Engineer: The surface to be covered is a patch of loops and nearby helices on a thiol:disulfide interchange protein from Arcobacteraceae.

The target sequence is MLNIIKKSFLVFLFIGSLFAQEAKEVSKEELSTISKLELIQKANIQVKKAFDYGSIYILATVIQGTPQELFLTKDKKVLLAGNAMNANTGEPFTIPADLSKVVGKEALIYGSGKDEYILFTDPECPYCKQFESYFPQIEKNVKIRVFFYPLSFHENAKDLSLYYMSKKTNEEKINAMLNVTATSKEFIQRKIDEKTLANLEQSLEEQMVIAEELNVRGTPTLYNIKGKKVSWVELLYKNGIKVK

The starting minibinder is EVELEELTEDDEIPPEKLEPPEGMTFEEFIEALKNLKKTPSPEAVSVFEYPDFVLYFDANGKPVGAKKKKKN

Co-folded model of the target and the binder:
């Protein structure tokens, strides 16, 4: 009886802790109210979005062309610069990414696991290739929605992305992504008809627009399903894999 | 295709054109940029593209290397 009560009490506290740090995007009206605060107007602070964490607002702002996170007390009297974190858990207060437009726009889905992620990857990024080399070891643990984000200084990244996307099935796209490089004979000798290629280019552009709307500028970039950026090294560690 | 080249001592990375990583203040980001090595270090795990520059980041989101884009 006593052990059951202790276990139930611990589970209750643990569950409560899991939900302690949720953000609500404020209304357009509240965003306008915040944007009209005297300091924000006088300092030319552009408030793009604001999120209510219950105790404090976090503001997604731009100041002189530079994105900046600011914090505002609920009474709107104190504006803070710097970091804020949950005093009980140590978890930082961050702006959650809006993933509502992401699902269904991916190029492919890797894995059959319950832990869901969004990945922006470049076929010629060495860090992406390193992360992806571990995919077979985590297949049963994760479900990764993959978006291509070819960086402009990687010569074949766009064409490799289009080639992977040209495959007919999700499984074939995965096999191409994991095994086909710029020097592969099948890539060099690829044949994609003009209409199919135009459609693939439009799909790739849509993936890049999604990335830009999420402020993704680099690869690999990984989000969990709650819209929090996660380190791909830490994801592997969580799954029992130590990156060399 | 955009080509990259090494920074020189006359090159400055303008922080106002860059987005700090999540959980890093703008002031911390500026300080990290001042201490930046010009070549990517072995601890880099990601690469980010900006209009004029490329930054390399470690697993903690700290910038650890940079290159500039060649002018065409």

How do they meet?

Analyst: The binder's first strand, including V45, V47 and E49, makes backbone hydrogen bonds to target W232, T219 and R217, while its N-terminus lies by target S152 to E155. All structures and binding effects here are computed, not measured.

Engineer: Taking this as the parent, is the E16D/E19V/F48Y mutant predicted to bind more strongly?

Analyst: No, about as well. V19 loses the hydrogen bond to target N215, and Y48 rests on target R217 and G218 as phenylalanine does. Position 16 has no steady contact. The parent stays.

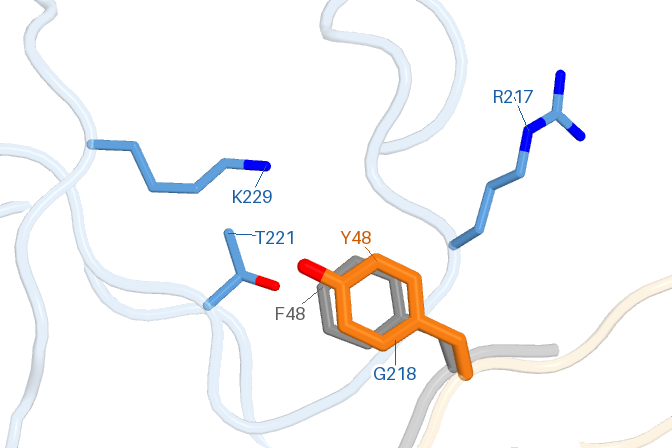
F48Y beside target R217 and G218, with the old side chain gray, the new one orange and target residues blue. The close-ups each come from a single predicted structure, whose polar contacts are dashed; the discussion ignores those that don't recur across predictions.

Engineer: Does V2F/V45L/F48I improve predicted binding over the parent?

Analyst: No, it is on a par. L45 keeps valine's contacts with target W232 and V233. F2 loses the backbone bond to target S152, and I48 touches only target R217, with no evident net cost.

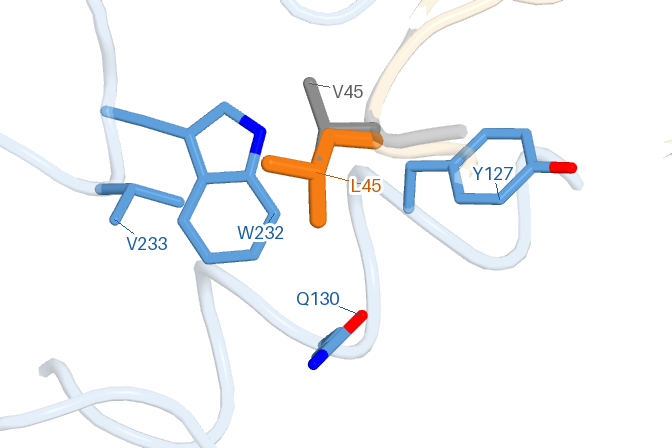
V45L beside target W232 and V233.

Engineer: Up, down or flat after E1D/E16D/E22R?

Analyst: Flat, in the prediction. D1 still puts negative charge beside target E155, and R22 gives up contact with target K229.

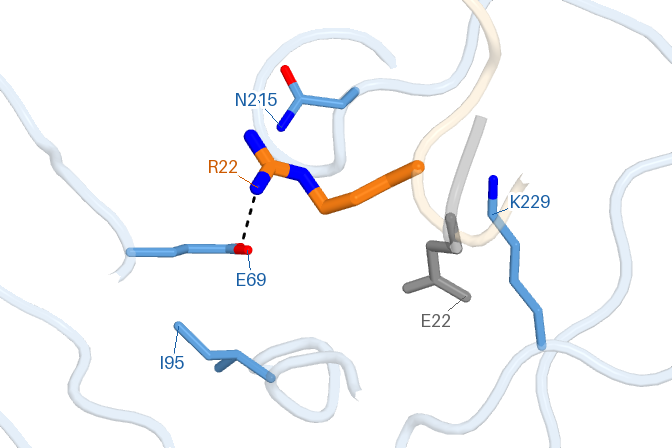
E22R with target E69, N215 and K229.

Engineer: Is the binder improved by V2H/E19R/P20I?

Analyst: It appears not; predicted binding worsens. R19 gains a salt bridge to target E69 and I20 reaches target N83 and P92, but H2 loses its hold on target S152 and F153. The new contacts may not make up for that.

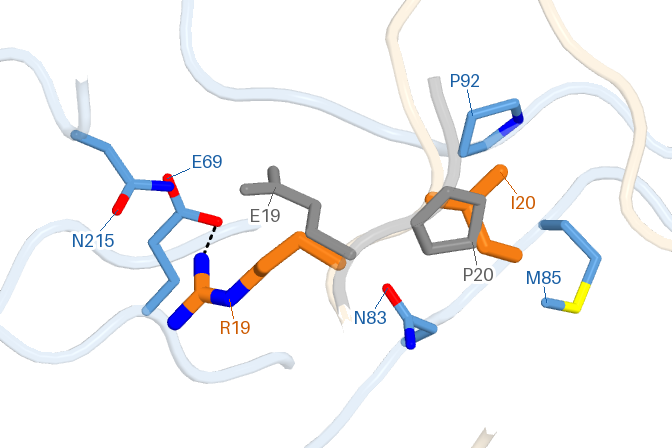
E19R/P20I with target E69, N83 and P92, the old binder laid onto the new pose.

Engineer: True or false: E19D would outperform the parent.

Analyst: False, a tie is predicted. The shorter acid trades the hydrogen bond with target N215 for a salt bridge with target R217, apparently an even exchange.

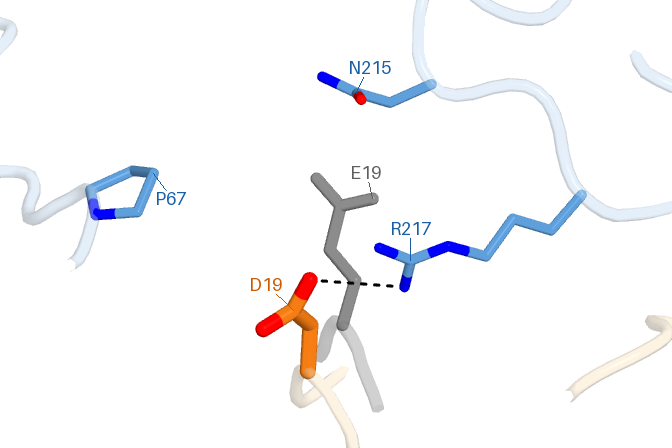
E19D with target N215 and R217.

Engineer: Is binding preserved, improved or reduced by V2E/E28Q/S46Y?

Analyst: Greatly reduced in the prediction, with no reliable pose. Binder S46 only grazes target Y127, T219 and P220, and tyrosine may not fit there. E2 also adds an acid near target E155, so the cause is uncertain.

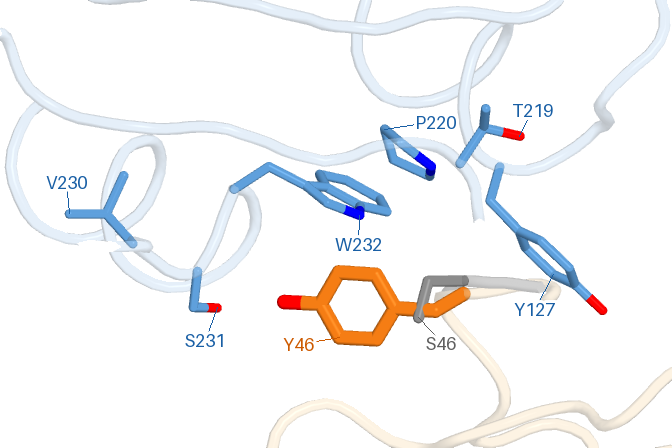
S46Y with target Y127, T219 and P220.

Engineer: Is E1M/I30V/L36A predicted to be a stronger binder?

Analyst: Yes, stronger, and it becomes the parent. Methionine removes the like charge beside target E155 and lies against target F153, H154 and E155. That plausibly explains the gain, though the two helix swaps, neither in steady contact, could contribute.

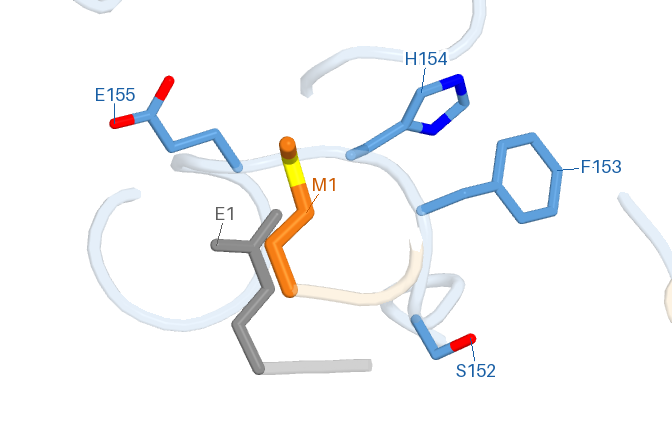
E1M with target F153, H154 and E155.

Engineer: Against this new parent, has predicted binding improved with V2Q/E22L/F26W?

Analyst: No, it is level. Q2 keeps the backbone bond to target S152, which needs no particular side chain. L22 moves from target T94 to M85 and P92, and W26 finds no steady partner.

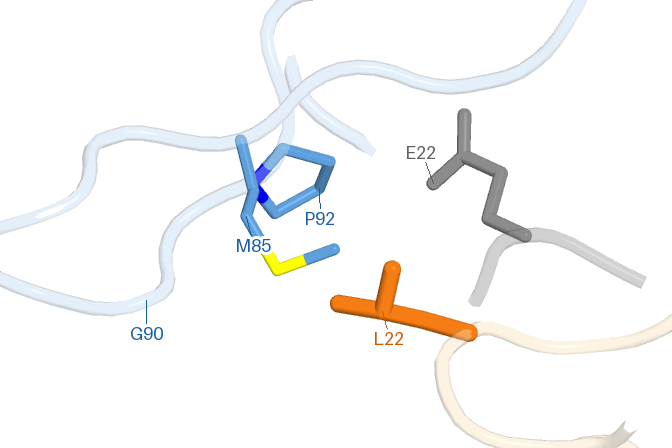
E22L with target M85 and P92, the old binder laid onto the new pose.

Engineer: A44W/S46M/F48T: up, down or flat?

Analyst: Sharply down, as modelled. W44 adds contacts with target P126 and Y127, M46 presses on target T219 and P220, and T48 keeps its neighbours. But binder V47 and Y56 lose target Y127, and binder V45 loses target V233. The added bulk may unseat the strand.

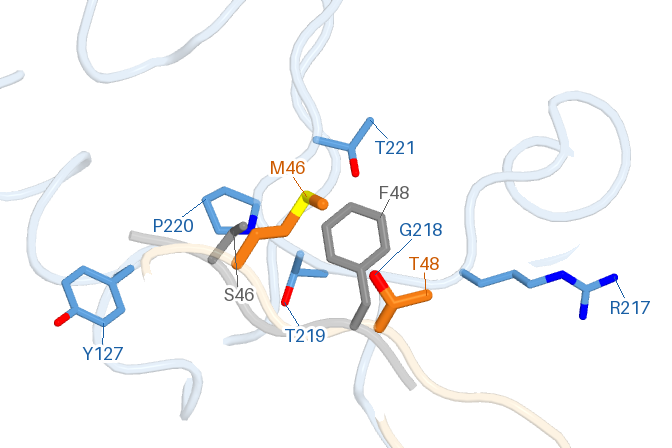
S46M/F48T with target R217, G218, T219 and P220.

Engineer: Does E27T/A44G/V45L improve the binder?

Analyst: It appears not; predicted binding is much worse, with no dependable pose. V45L was tolerated earlier and binder E27 has no steady contact, so suspicion falls on glycine, which removes the methyl against target Y127 and loosens the backbone.

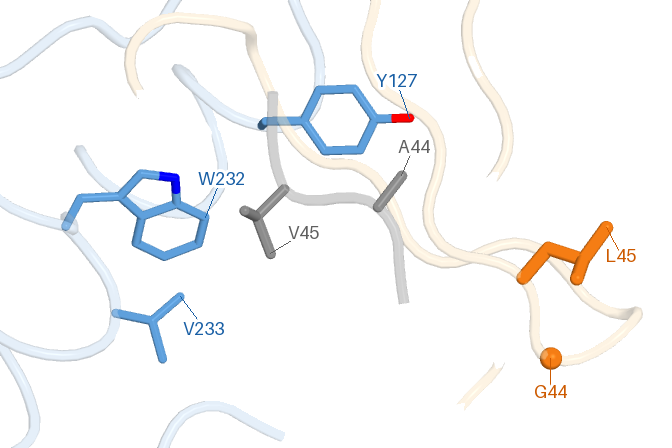
A44G/V45L with target Y127, W232 and V233, the mutant laid onto the parent's pose.

Engineer: True or false: T39P would beat the parent.

Analyst: True, it is predicted to, and it becomes the parent. Neither residue steadily touches the target, so contacts don't explain this. Proline may stiffen the loop leading into the first strand.

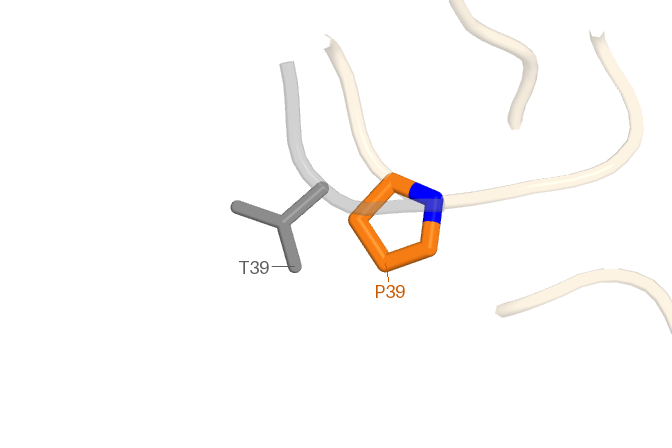
T39P, with no target residue close enough to draw.

Engineer: Is binding preserved, improved or reduced following E28W/V54Y/K69H?

Analyst: The prediction is heavily reduced. Y54 still touches target F153, but binder M1 loses target F153 and H154, and binder V2 loses its backbone bond. The larger ring may crowd out the N-terminus. W28 and H69 make no steady contact.

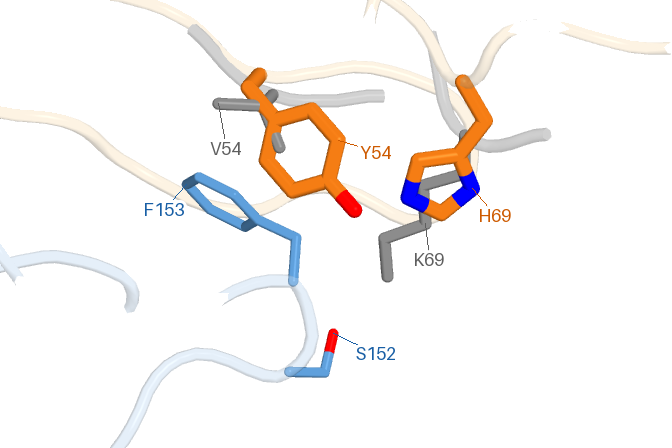
V54Y/K69H with target S152 and F153.

Engineer: Is E22Q/E28Q/N60Q expected to bind more strongly?

Analyst: No, about equally. Q22 keeps target T94 and adds P92, Q60 brushes target E234, and Q28 stays clear. These peripheral changes seem to matter little.

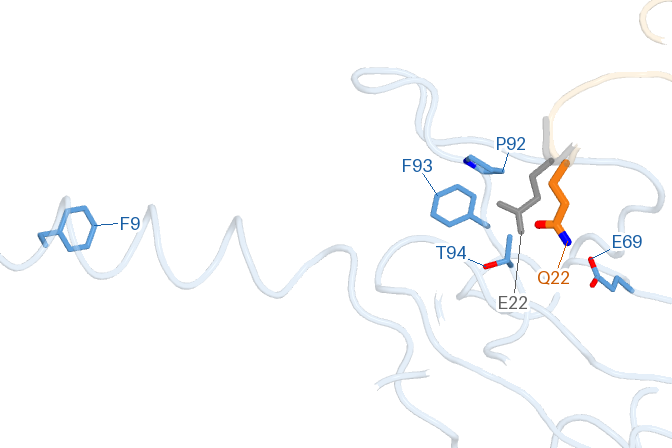
E22Q with target P92 and T94.

Engineer: Compared with the parent, does E28M/S46I/F48D bind better?

Analyst: No, predicted binding declines steeply, and the pose shifts. M28 makes no steady contact and I46 only skims the target. D48 remains by target R217 and G218, but opposite charge may be a poor substitute for a broad hydrophobic side chain. Bulk at 46 is also suspect.

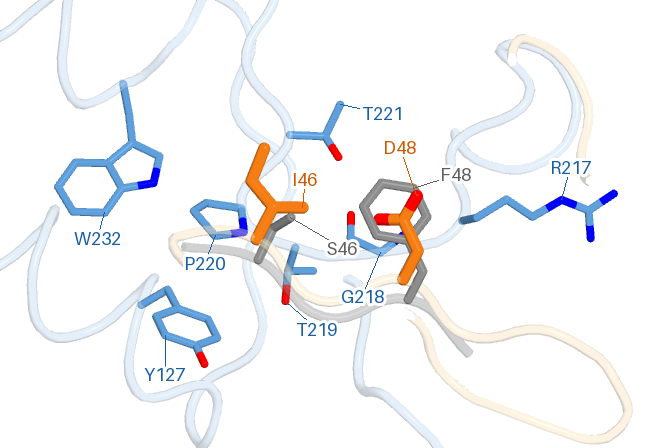
S46I/F48D with target R217, G218, T219 and P220.

Engineer: Up, down or flat for L4A/V47L/E49L?

Analyst: Far down in the prediction, without a credible pose. All three parent residues touch target F153. Alanine shortens one, leucine reshapes another, and L49 cannot make glutamate's side-chain hydrogen bonds to target S152. Any could be responsible.

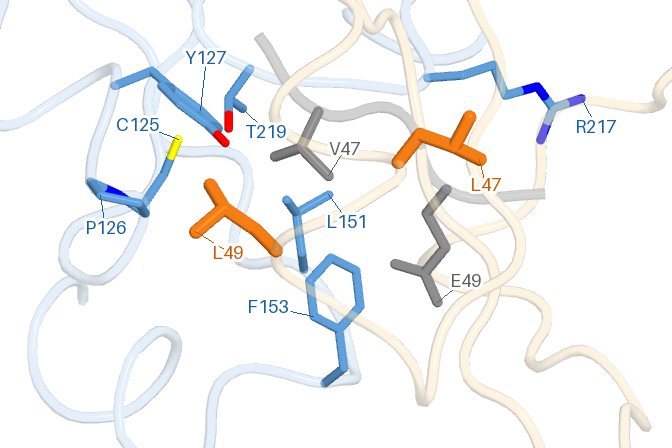
V47L/E49L with target Y127, F153, R217 and T219, the mutant laid onto the parent's pose.

Engineer: Is the binder improved by E22R/G23A/E49R?

Analyst: It appears not; predicted binding falls drastically and no trustworthy pose emerges. E22R was tolerated before. R49 replaces an acceptor for target S152 with a long cation near target R217, a likely problem, though G23A could also strain its loop.

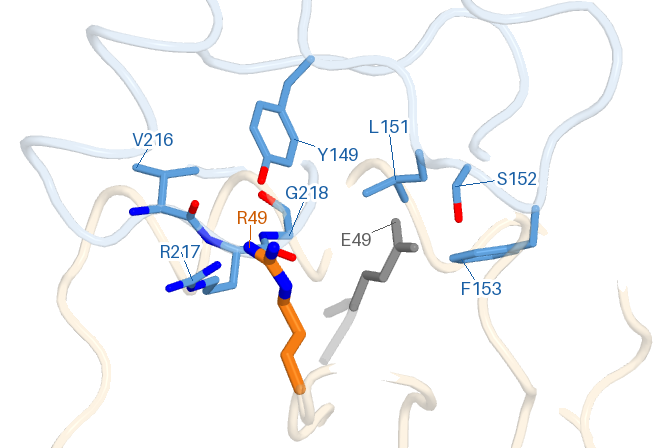
E49R with target S152, F153 and R217, the mutant laid onto the parent's pose.

Engineer: True or false: V47L/F48D/A59W would outperform the parent.

Analyst: False, it is predicted to fall far short, with no convincing pose. Binder V47 fits against target Y127 and F153, and binder A59 against target V233. Enlarging both may cause clashes, while D48 again removes the ring beside target R217.

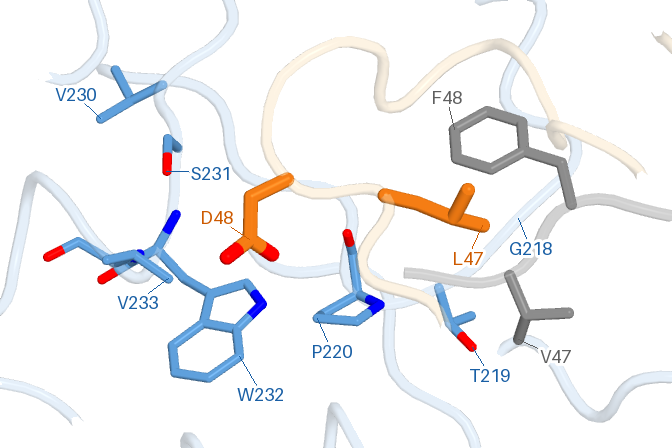
V47L/F48D with target G218, T219 and P220, the mutant laid onto the parent's pose.

Engineer: Is binding preserved, improved or reduced with M24E/P40R/E49R?

Analyst: Severely reduced, as computed, and the pose is unresolved. Binder M24 and P40 only brush target N83 and Y127, respectively. A second collapse with E49R strengthens the case for glutamate's bonds to target S152, though the swap never appears alone.

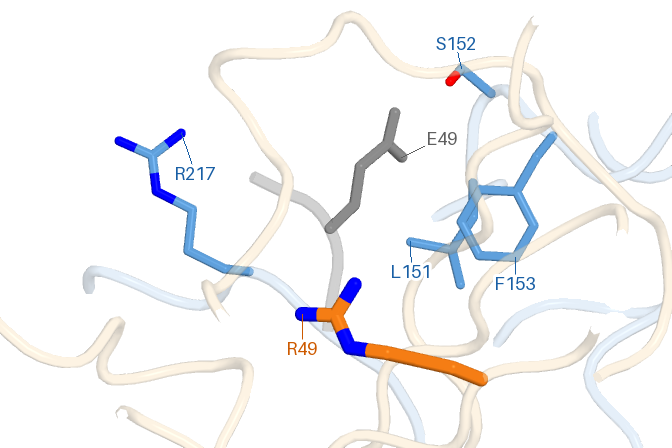
E49R with target L151, S152, F153 and R217, the mutant laid onto the parent's pose.

Engineer: Which design comes out best?

Analyst: The one carrying E1M/I30V/L36A/T39P. It is predicted to bind better than the start, with a confidently modelled interface.

Its sequence is MVELEELTEDDEIPPEKLEPPEGMTFEEFVEALKNAKKPPSPEAVSVFEYPDFVLYFDANGKPVGAKKKKKN

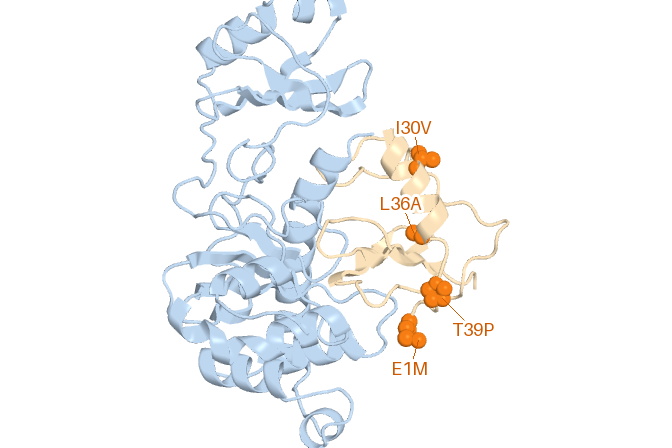
The final complex, with the target pale blue, the binder pale orange and the changed side chains as orange spheres.

Engineer: So what does this target want from a binder?

Analyst: The predictions favor a strand whose V45, V47 and E49 make backbone bonds to target W232, T219 and R217, with glutamate at 49 also bonding to target S152. They favor hydrophobic cover for target F153 from binder M1, V2, L4, V47 and V54, and for target Y127 from binder A44, V47 and Y56. Binder position 48 seems to suit a sizeable hydrophobic or aromatic residue, position 1 methionine over an acid, and position 39 proline. Positions 19 and 22 look permissive.

Since most swaps come in groups, the cautions are inferences: avoid enlarging binder positions 46, 47 and 54, putting glycine or tryptophan at 44, placing a small polar residue at 48, or replacing the glutamate at 49.